Reading a nanobody's grip on endonuclease III, one substitution at a time

A lone aspartate stands out at this site on endonuclease III, a DNA repair enzyme. It is the only acidic residue in a patch of loops and helix ends rich in proline and greasy side chains. The binder is a nanobody, a single antibody domain that reaches its target mostly through three loops, CDR1 to CDR3.

Every structure and outcome here is computed, not measured, and whether any of these designs really binds is unknown.

Target, endonuclease III: MVLSKKHARKVLEEIIALYPDAVPSLNFKNHFELLIAVILSAQTTDAAVNKVTPALFAAYPRPKDLAKADLKDLESYISQIGLYRNKAKFLKGCSQQLVEHYNGQIPQTRKELESLSGVGRKTANVVMSVGFGLPAFAVDTHVSRICKHHNIVKQTASPLEVEKRVTEVLPPEEWLPAHQALIYFGREVCHPKNPECQKYPQLYEFD
Starting nanobody: QVQLQESGGGLVQPGGSLRLSCAASGTDEFLYYLGWYRQAPGKERELVASIYTGGATRYAESVEGRFTISRDNVKNTLYLQMNSLKPEDTAMYYCRDLFRKSWGQGTQVTVSS

The predicted pose of the binder on its target:
């Protein structure tokens, strides 16, 4: 049974309170690095991405550098990453679009971000929220699983339905803290296999 | 590498106010999660307040209602407005980038009767 808006908010705020220092696990220095790292993180671990990005960003520090990259050379920097051939095409194509249409700057609207090669709704929401502090809420498998487990959404909810529900439940200033805390909670406590969520009985108060 | 420089500390009477500033520098870097920490003599460094790039804040229980953290993302500057100061607030105050885990050099706040 799905919780009321008020009770769902309280559960989410309790999870936020567990992780007051939550920060992204991906390494990046600027908006370009953030965008590239998030594209690379699709269907792979942040740890695997972090292993390749130091050398990658040293070779291609700006959009114009990746836009001109030889694909085989680019692939060699990211070959340990799953789907690396497609991701190399995305990085180059995305960077070409940044140079050609955005004067080498990272756009800030969801529509503009989603126009970029390799950028879907989740990536756009991460760049908007983490990169620019804009009101957006990204949904990954941790966020979706936890929201279902704690009856924030129905068990059949799509990622978009999870996004809508959380943004209805929480005020905009809590969306980024919630996203970060849910990821940490999902990694450390509410695992996909053998979840330990019951060690926090306050999260079940309204069941 | 982000460089953090605090200013605005000083000597103030109980009940007084101070405003701390922290200037951050770095050409292509942005600041994700910033905070103020403090360390009193003989004590461990503790969080005072923190603020995400989107404006969400957190405060230590001991300062809530008296201190206000804010940031100017255009100037890359972090602020701490400290009102109703108490002798217990006497400490070295540090600016921190919580994402990069870097520290400023600190600014002394002394609340003296």
């Amino acid at each position: 049974m799905v919780l009321s808006k008020k009770h769902a908010r309280k559960v989410l705020e309790e999870i936020i309170a567990l992780y007051p220092d939550a920060v992204p696990s991906l390494n990046f220095k600027n908006h370009f690095e953030l965008l590239i790292a998030v594209i690379l993180s699709a269907q792979t671990t942040d740890a695997a991405v972090n292993k390749v990005t130091p050398a990658l960003f040293a070779a291609y520090p700006r959009p114009k550098d990746l836009a001109k990259a030889d694909l085989k050379d680019l692939e060699s920097y990211i070959s340990q990453i799953g789907l690396y051939r497609n991701k190399a095409k995305f990085l180059k194509g995305c960077s070409q679009q940044l140079v050609e249409h955005y004067n080498g700057q990272i756009p800030q609207t969801r529509k503009e971000l989603e126009s970029l090669s390799g950028v879907g709704r989740k990536t756009a929401n991460v760049v908007m929220s983490v990169g620019f502090g804009l009101p957006a809420f990204a949904v990954d498998t941790h966020v979706s699983r936890i929201c279902k487990h704690h009856n924030i959404v129905k068990q059949t909810a799509s990622p978009l339905e999870v996004e809508k529900r959380v943004t209805e439940v929480l005020p905009p200033e809590e969306w980024l803290p919630a996203h970060q805390a849910l990821i940490y909670f999902g990694r450390e406590v509410c695992h996909p296999k053998n979840p330990e969520c019951q060690k926090y009985p306050q999260l079940y108060e309204f069941d | 590498q982000v460089q953090l420089q605090e200013s605005g500390g000083g000597l103030v009477q109980p009940g007084g106010s101070l405003r701390l500033s922290c200037a951050a520098s770095g050409t292509d870097e942005f600041l994700y999660y910033l905070g103020w920490y403090r360390q009193a003599p003989g004590k461990e460094r503790e969080l005072v307040a923190s603020i995400y790039t989107g404006g969400a804040t957190r405060y230590a229980e001991s300062v809530e209602g008296r201190f206000t953290i804010s940031r100017d993302n255009v100037k890359n500057t972090l602020y701490l407005q400290m009102n109703s100061l108490k002798p217990e607030d006497t400490a070295m105050y540090y600016c921190r980038d919580l994402f990069r885990k870097s520290w400023g050099q600190g600014t002394q706040v002394t609340v003296s009767s």

Residues are numbered sequentially along each chain. The aspartate is target D21, and in the starting model binder R58 forms a salt bridge with it. Binder Y32 and F99 sit against target V23 and P24, Y52 lies over L176 and P177, and F30 covers F28, N30, H31 and G131. Each round below changes the template, meaning the best design so far.

Round 1: what does Y52L do in CDR2?
Prediction: the modelled interaction gets weaker, so the template stays. Y52 touches target L176 and P177, and its side chain hydrogen-bonds to the backbone of A22. L52 keeps only P177. Leucine has no hydroxyl, so the lost hydrogen bond probably contributes.

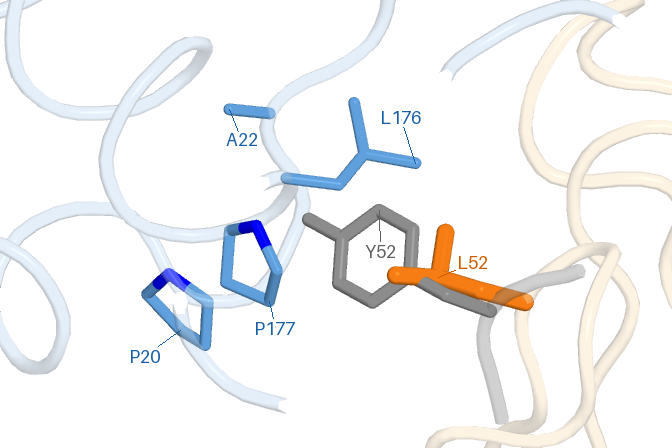
Y52L beside target P20, A22, L176 and P177, with the old side chain in gray, the new one in orange and the target's residues in blue. Here and below, any dashes link polar atoms that lie close in one sampled model; the text follows the consensus of the predictions, so the two can differ.

Round 2: what does F99K do in CDR3?
Prediction: affinity is about level with the template, which is kept. K99 still lies along target V23, P24 and F28, as F99 does, and its side chain adds hydrogen bonds to the backbone of P24 and L26. Perhaps these polar contacts offset the loss of an aromatic ring.

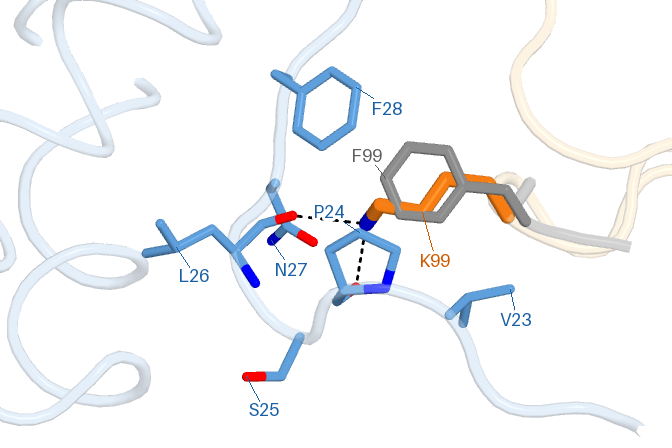
F99K near target V23, P24, L26 and F28.

Round 3: what do F30E and Y32R do together in CDR1?
Prediction: the pair roughly ties with the template, which does not change. The nanobody shifts in the model. E30 loses F30's contacts, while R32 gives up V23, P24, V130 and L176 for G133 and a hydrogen bond to the backbone of S129. Binder Q1 and E29 gain contacts with K29, N30 and H31, but Y33 and Y52 lose their hydrogen bonds. Gains and losses may cancel; the pair cannot say what either substitution does alone.

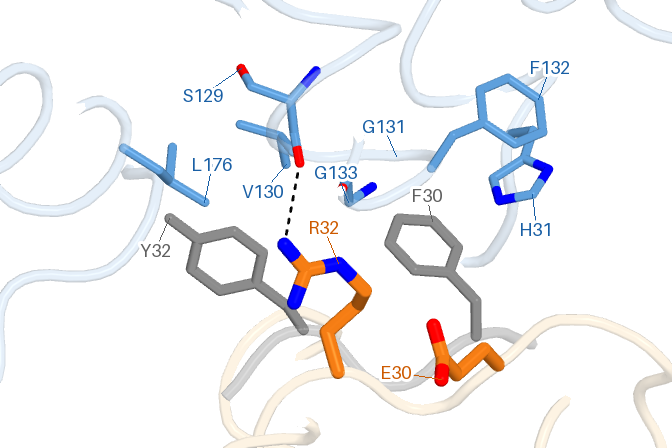
F30E and Y32R near target H31, S129, G131 and G133.

Round 4: what do D28M and Y33W in CDR1 do alongside L98K in CDR3?
Prediction: the trio underperforms the template in silico by a wide margin and is not carried forward. K98 gains a salt bridge with target D21 and a hydrogen bond to the backbone of P20. But W33 loses Y33's own hydrogen bond to P20 and its contact with D21, the pose shifts, and Y32 leaves V23, P24 and V130. One new charge pair apparently does not pay for that disruption, though the blame cannot be divided.

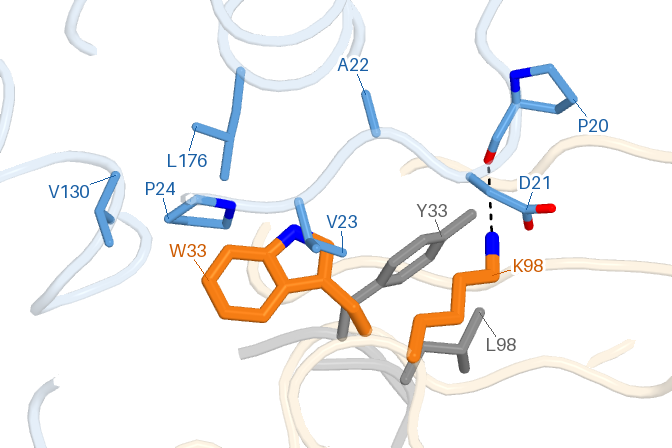
Y33W and L98K near target P20, D21, V23 and P24.

Round 5: what does T53F do in CDR2?
Prediction: affinity is lower, and the template holds. T53 only grazes target S129, V130, G133 and L176. F53 rests on F132 instead, and binder R58 gains a hydrogen bond to the backbone of I16. These contacts do not explain the drop; phenylalanine's bulk may be a poor fit.

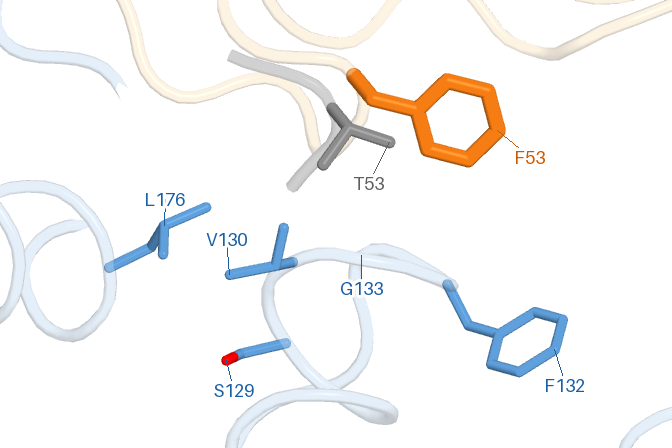
T53F near target S129, V130, F132 and G133.

Round 6: what does T53I do at the same position?
Prediction: affinity is higher, and T53I joins the template. In place of T53's glancing contacts, I53 sits firmly against target F132 and G133. A greasy side chain of moderate size plausibly suits this spot.

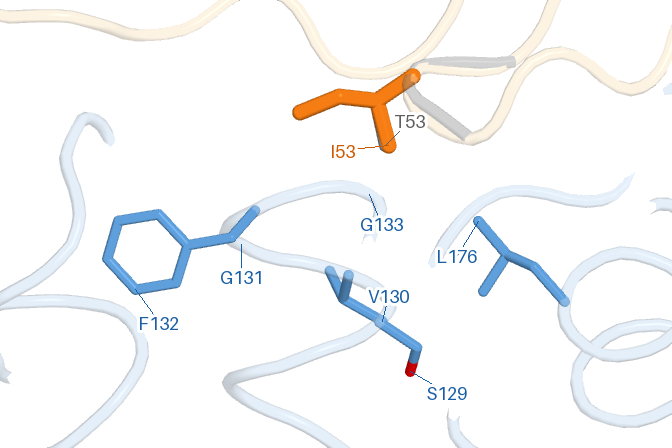
T53I near target F132, G133 and L176.

Round 7: what do Y32S in CDR1 and F99A in CDR3 do together?
Prediction: the modelled interaction becomes far weaker, and the template is retained. Y32 covers V23, P24, V130 and L176, but S32 only brushes V130. F99 covers V23, P24 and F28, but A99 only skims V23. The pose moves and R58 loses its salt bridge with D21. Cutting two large side chains down to small ones likely leaves the patch poorly covered.

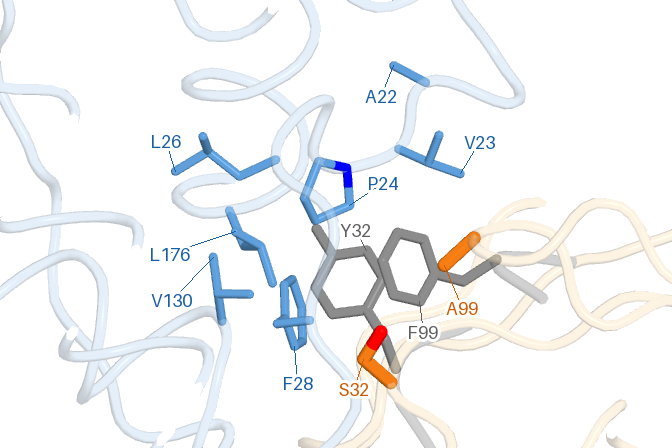
Y32S and F99A near target V23, P24, F28 and V130.

Round 8: what does I53V do in CDR2?
Prediction: this one ranks below the template, which remains in place. I53 touches target F132 and G133, while V53 reaches only G133. Valine is one carbon shorter, which may be why F132 is lost.

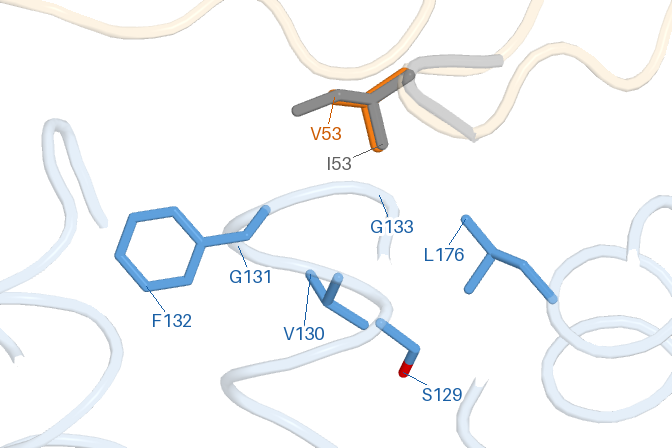
I53V near target F132 and G133.

Round 9: what do Y32W in CDR1 and R100W in CDR3 do together?
Prediction: the pair falls far behind the template, which stands. W32 keeps all of Y32's contacts and adds F28, Q180 and a hydrogen bond to the backbone of V130. W100 touches K29 but lacks R100's hydrogen bond to its backbone, and I53 loses F132 and G133. Two bulky rings may push CDR2 out of place, though which one matters is unclear.

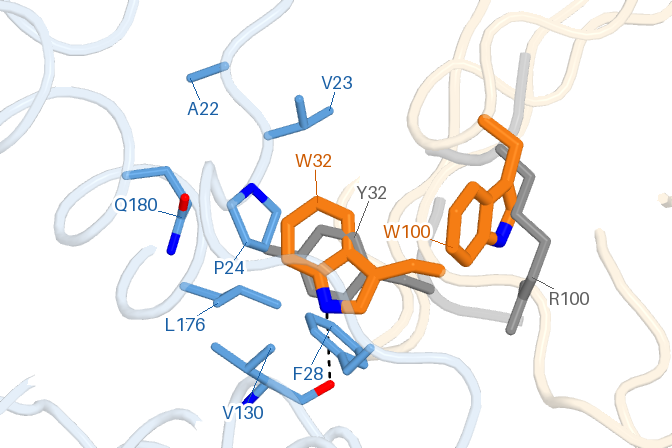
Y32W and R100W, with target V23, P24, V130 and Q180 drawn.

Round 10: what do S50T in CDR2 and F99K in CDR3 do together?
Prediction: the pair outperforms the template in silico, and both substitutions are carried forward. Residue 50 has no steady target contact before or after. K99 keeps V23, P24 and F28 and adds hydrogen bonds to the backbone of P24 and L26, while F30 gains a backbone-to-backbone hydrogen bond with K29. F99K alone made little difference in the earlier T53 template, so the gain cannot be pinned on either substitution.

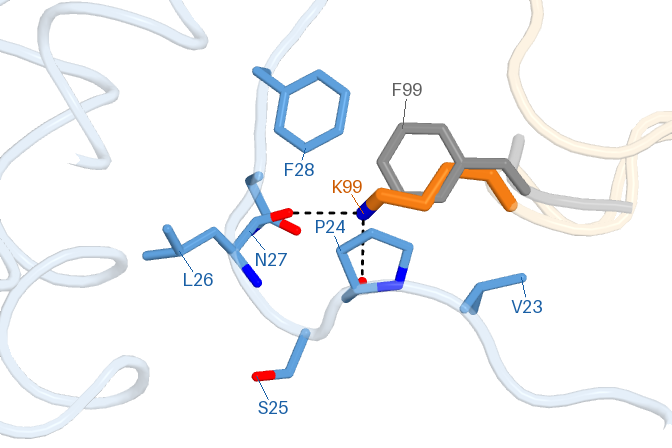
F99K near target P24, L26 and F28.

Round 11: what do F30Y in CDR1 and Y52S and R58L in CDR2 do together?
Prediction: affinity is far lower, and the template is unchanged. The model finds no reliable binding arrangement, so there are no new contacts to read. At stake are F30's contacts around F28 and H31, Y52's hydrogen bond to A22, and R58's salt bridge with D21. Leucine cannot replace that charge, but the three effects cannot be separated.

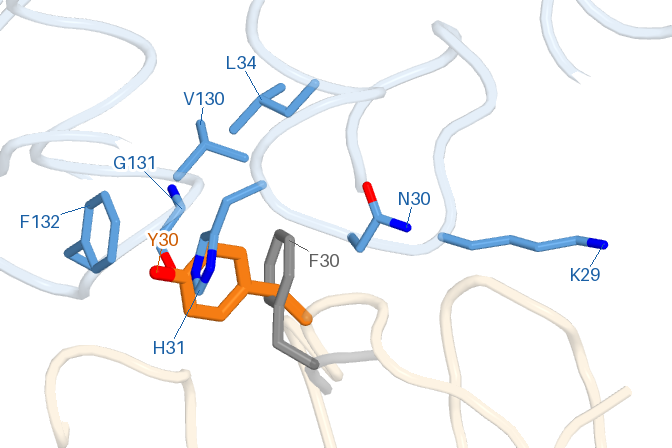
F30Y laid onto the earlier design's pose, near target F28's neighbours K29, N30 and H31, with G131.

Round 12: what do Y33E in CDR1 and I53L and A56R in CDR2 do together?
Prediction: the trio is much weaker than the template, which survives. Again no trustworthy pose emerges. The template has Y33 on P20, D21 and V23, I53 on F132 and G133, and A56 on P177. Placing a negative E33 near D21 could be repulsive, but no single substitution can be blamed.

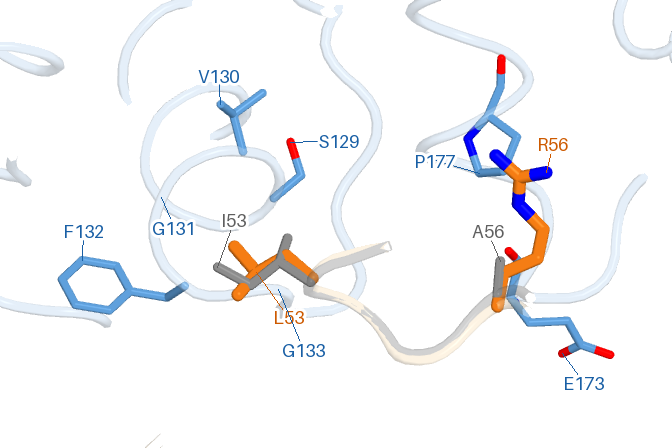
I53L and A56R laid onto the earlier design's pose, near target F132, G133, E173 and P177.

Round 13: what do D28G and F30Y in CDR1 do with G54A in CDR2?
Prediction: the modelled interaction weakens greatly, and the template carries on. G28 loses D28's contact and backbone hydrogen bond with N30. Y30 gains a hydrogen bond to the backbone of V130 but loses N30 and the backbone pairing with K29. A54 settles against G133 and L176, while Y52 loses L176. The new contacts evidently do not compensate, and the cause stays shared.

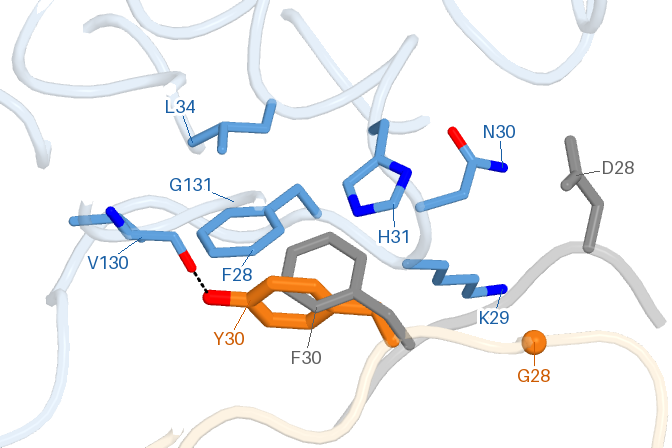
D28G and F30Y near target K29, N30, H31 and V130.

Round 14: what do Y32F in CDR1 and L98F and R100G in CDR3 do together?
Prediction: affinity is higher, and all three substitutions enter the template. F32 keeps V23, P24, V130 and L176 and adds Q180; F98 now rests on D21, which L98 only skimmed. G100 loses R100's hydrogen bond to K29, but E29 gains a backbone-to-backbone one there as F30 loses its own. The added aromatic contact may help, though credit belongs to the set.

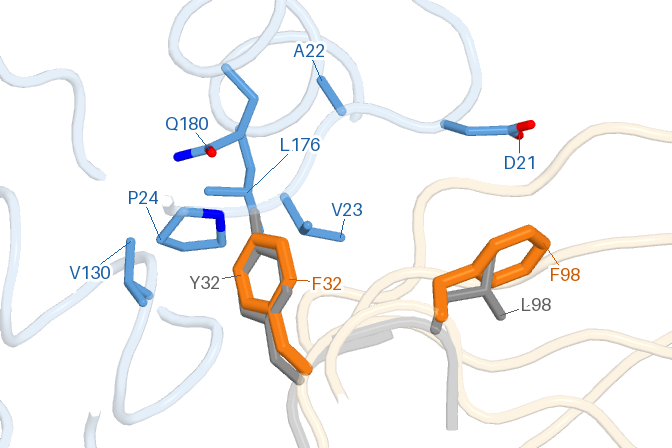
Y32F and L98F near target D21, V23, P24 and Q180.

Round 15: what does I53M do in CDR2?
Prediction: the substitution is far worse than the template, which is kept. M53 touches the same F132 and G133 as I53, so the contacts do not explain the fall. Methionine's greater flexibility is one possible factor.

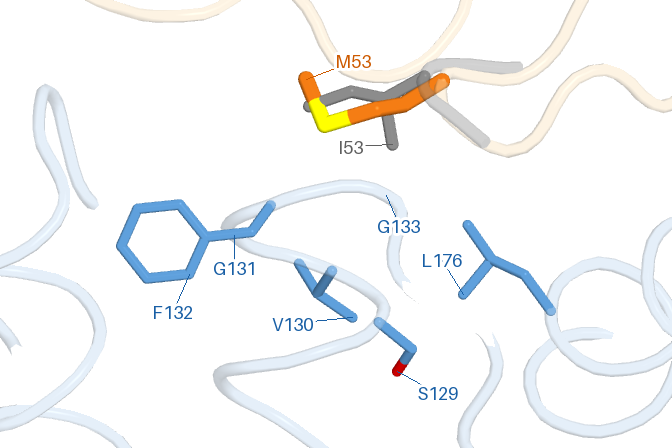
I53M near target F132 and G133.

The best design overall is therefore the round 14 template, which carries Y32F, S50T, T53I, L98F, F99K and R100G. Its predicted affinity is far higher than the starting nanobody's.

Best nanobody: QVQLQESGGGLVQPGGSLRLSCAASGTDEFLFYLGWYRQAPGKERELVATIYIGGATRYAESVEGRFTISRDNVKNTLYLQMNSLKPEDTAMYYCRDFKGKSWGQGTQVTVSS

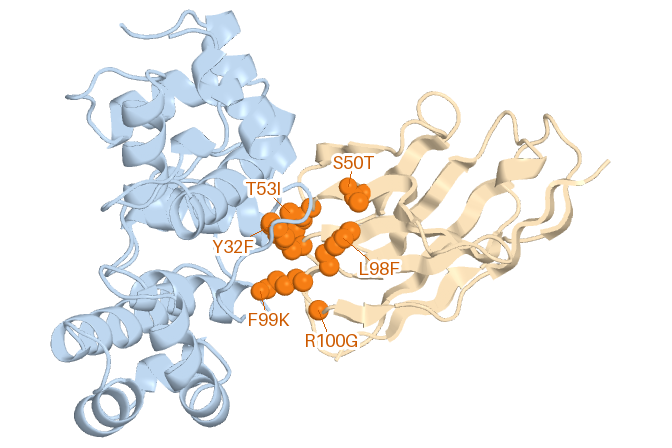
The whole complex, with the target in pale blue, the nanobody in pale orange and the side chains that differ from the start as orange spheres.

What does this target want from a binder? The predictions most clearly favor isoleucine at 53, against F132 and G133: threonine, phenylalanine, valine and methionine all fare worse there. They also favor tyrosine at 52, which combines a broad surface for L176 and P177 with a hydrogen bond to A22.

Other lessons are less certain because substitutions came together. A flat aromatic at 32 suits V23, P24, V130 and L176. Phenylalanine appears in the best design, while serine and tryptophan appear only in much weaker sets. Lysine at 99 can replace phenylalanine by pairing greasy contact with hydrogen bonds to the loop backbone. Keeping Y33 by P20 and D21, F30 by F28 and H31, and R58 opposite D21 looks prudent, since most sets that changed them did far worse; F30E with Y32R, a near tie, is the exception.

Avoid trimming the large side chains at 32 and 99 together, and do not assume that extra bulk, or one more contact, means a stronger predicted interaction.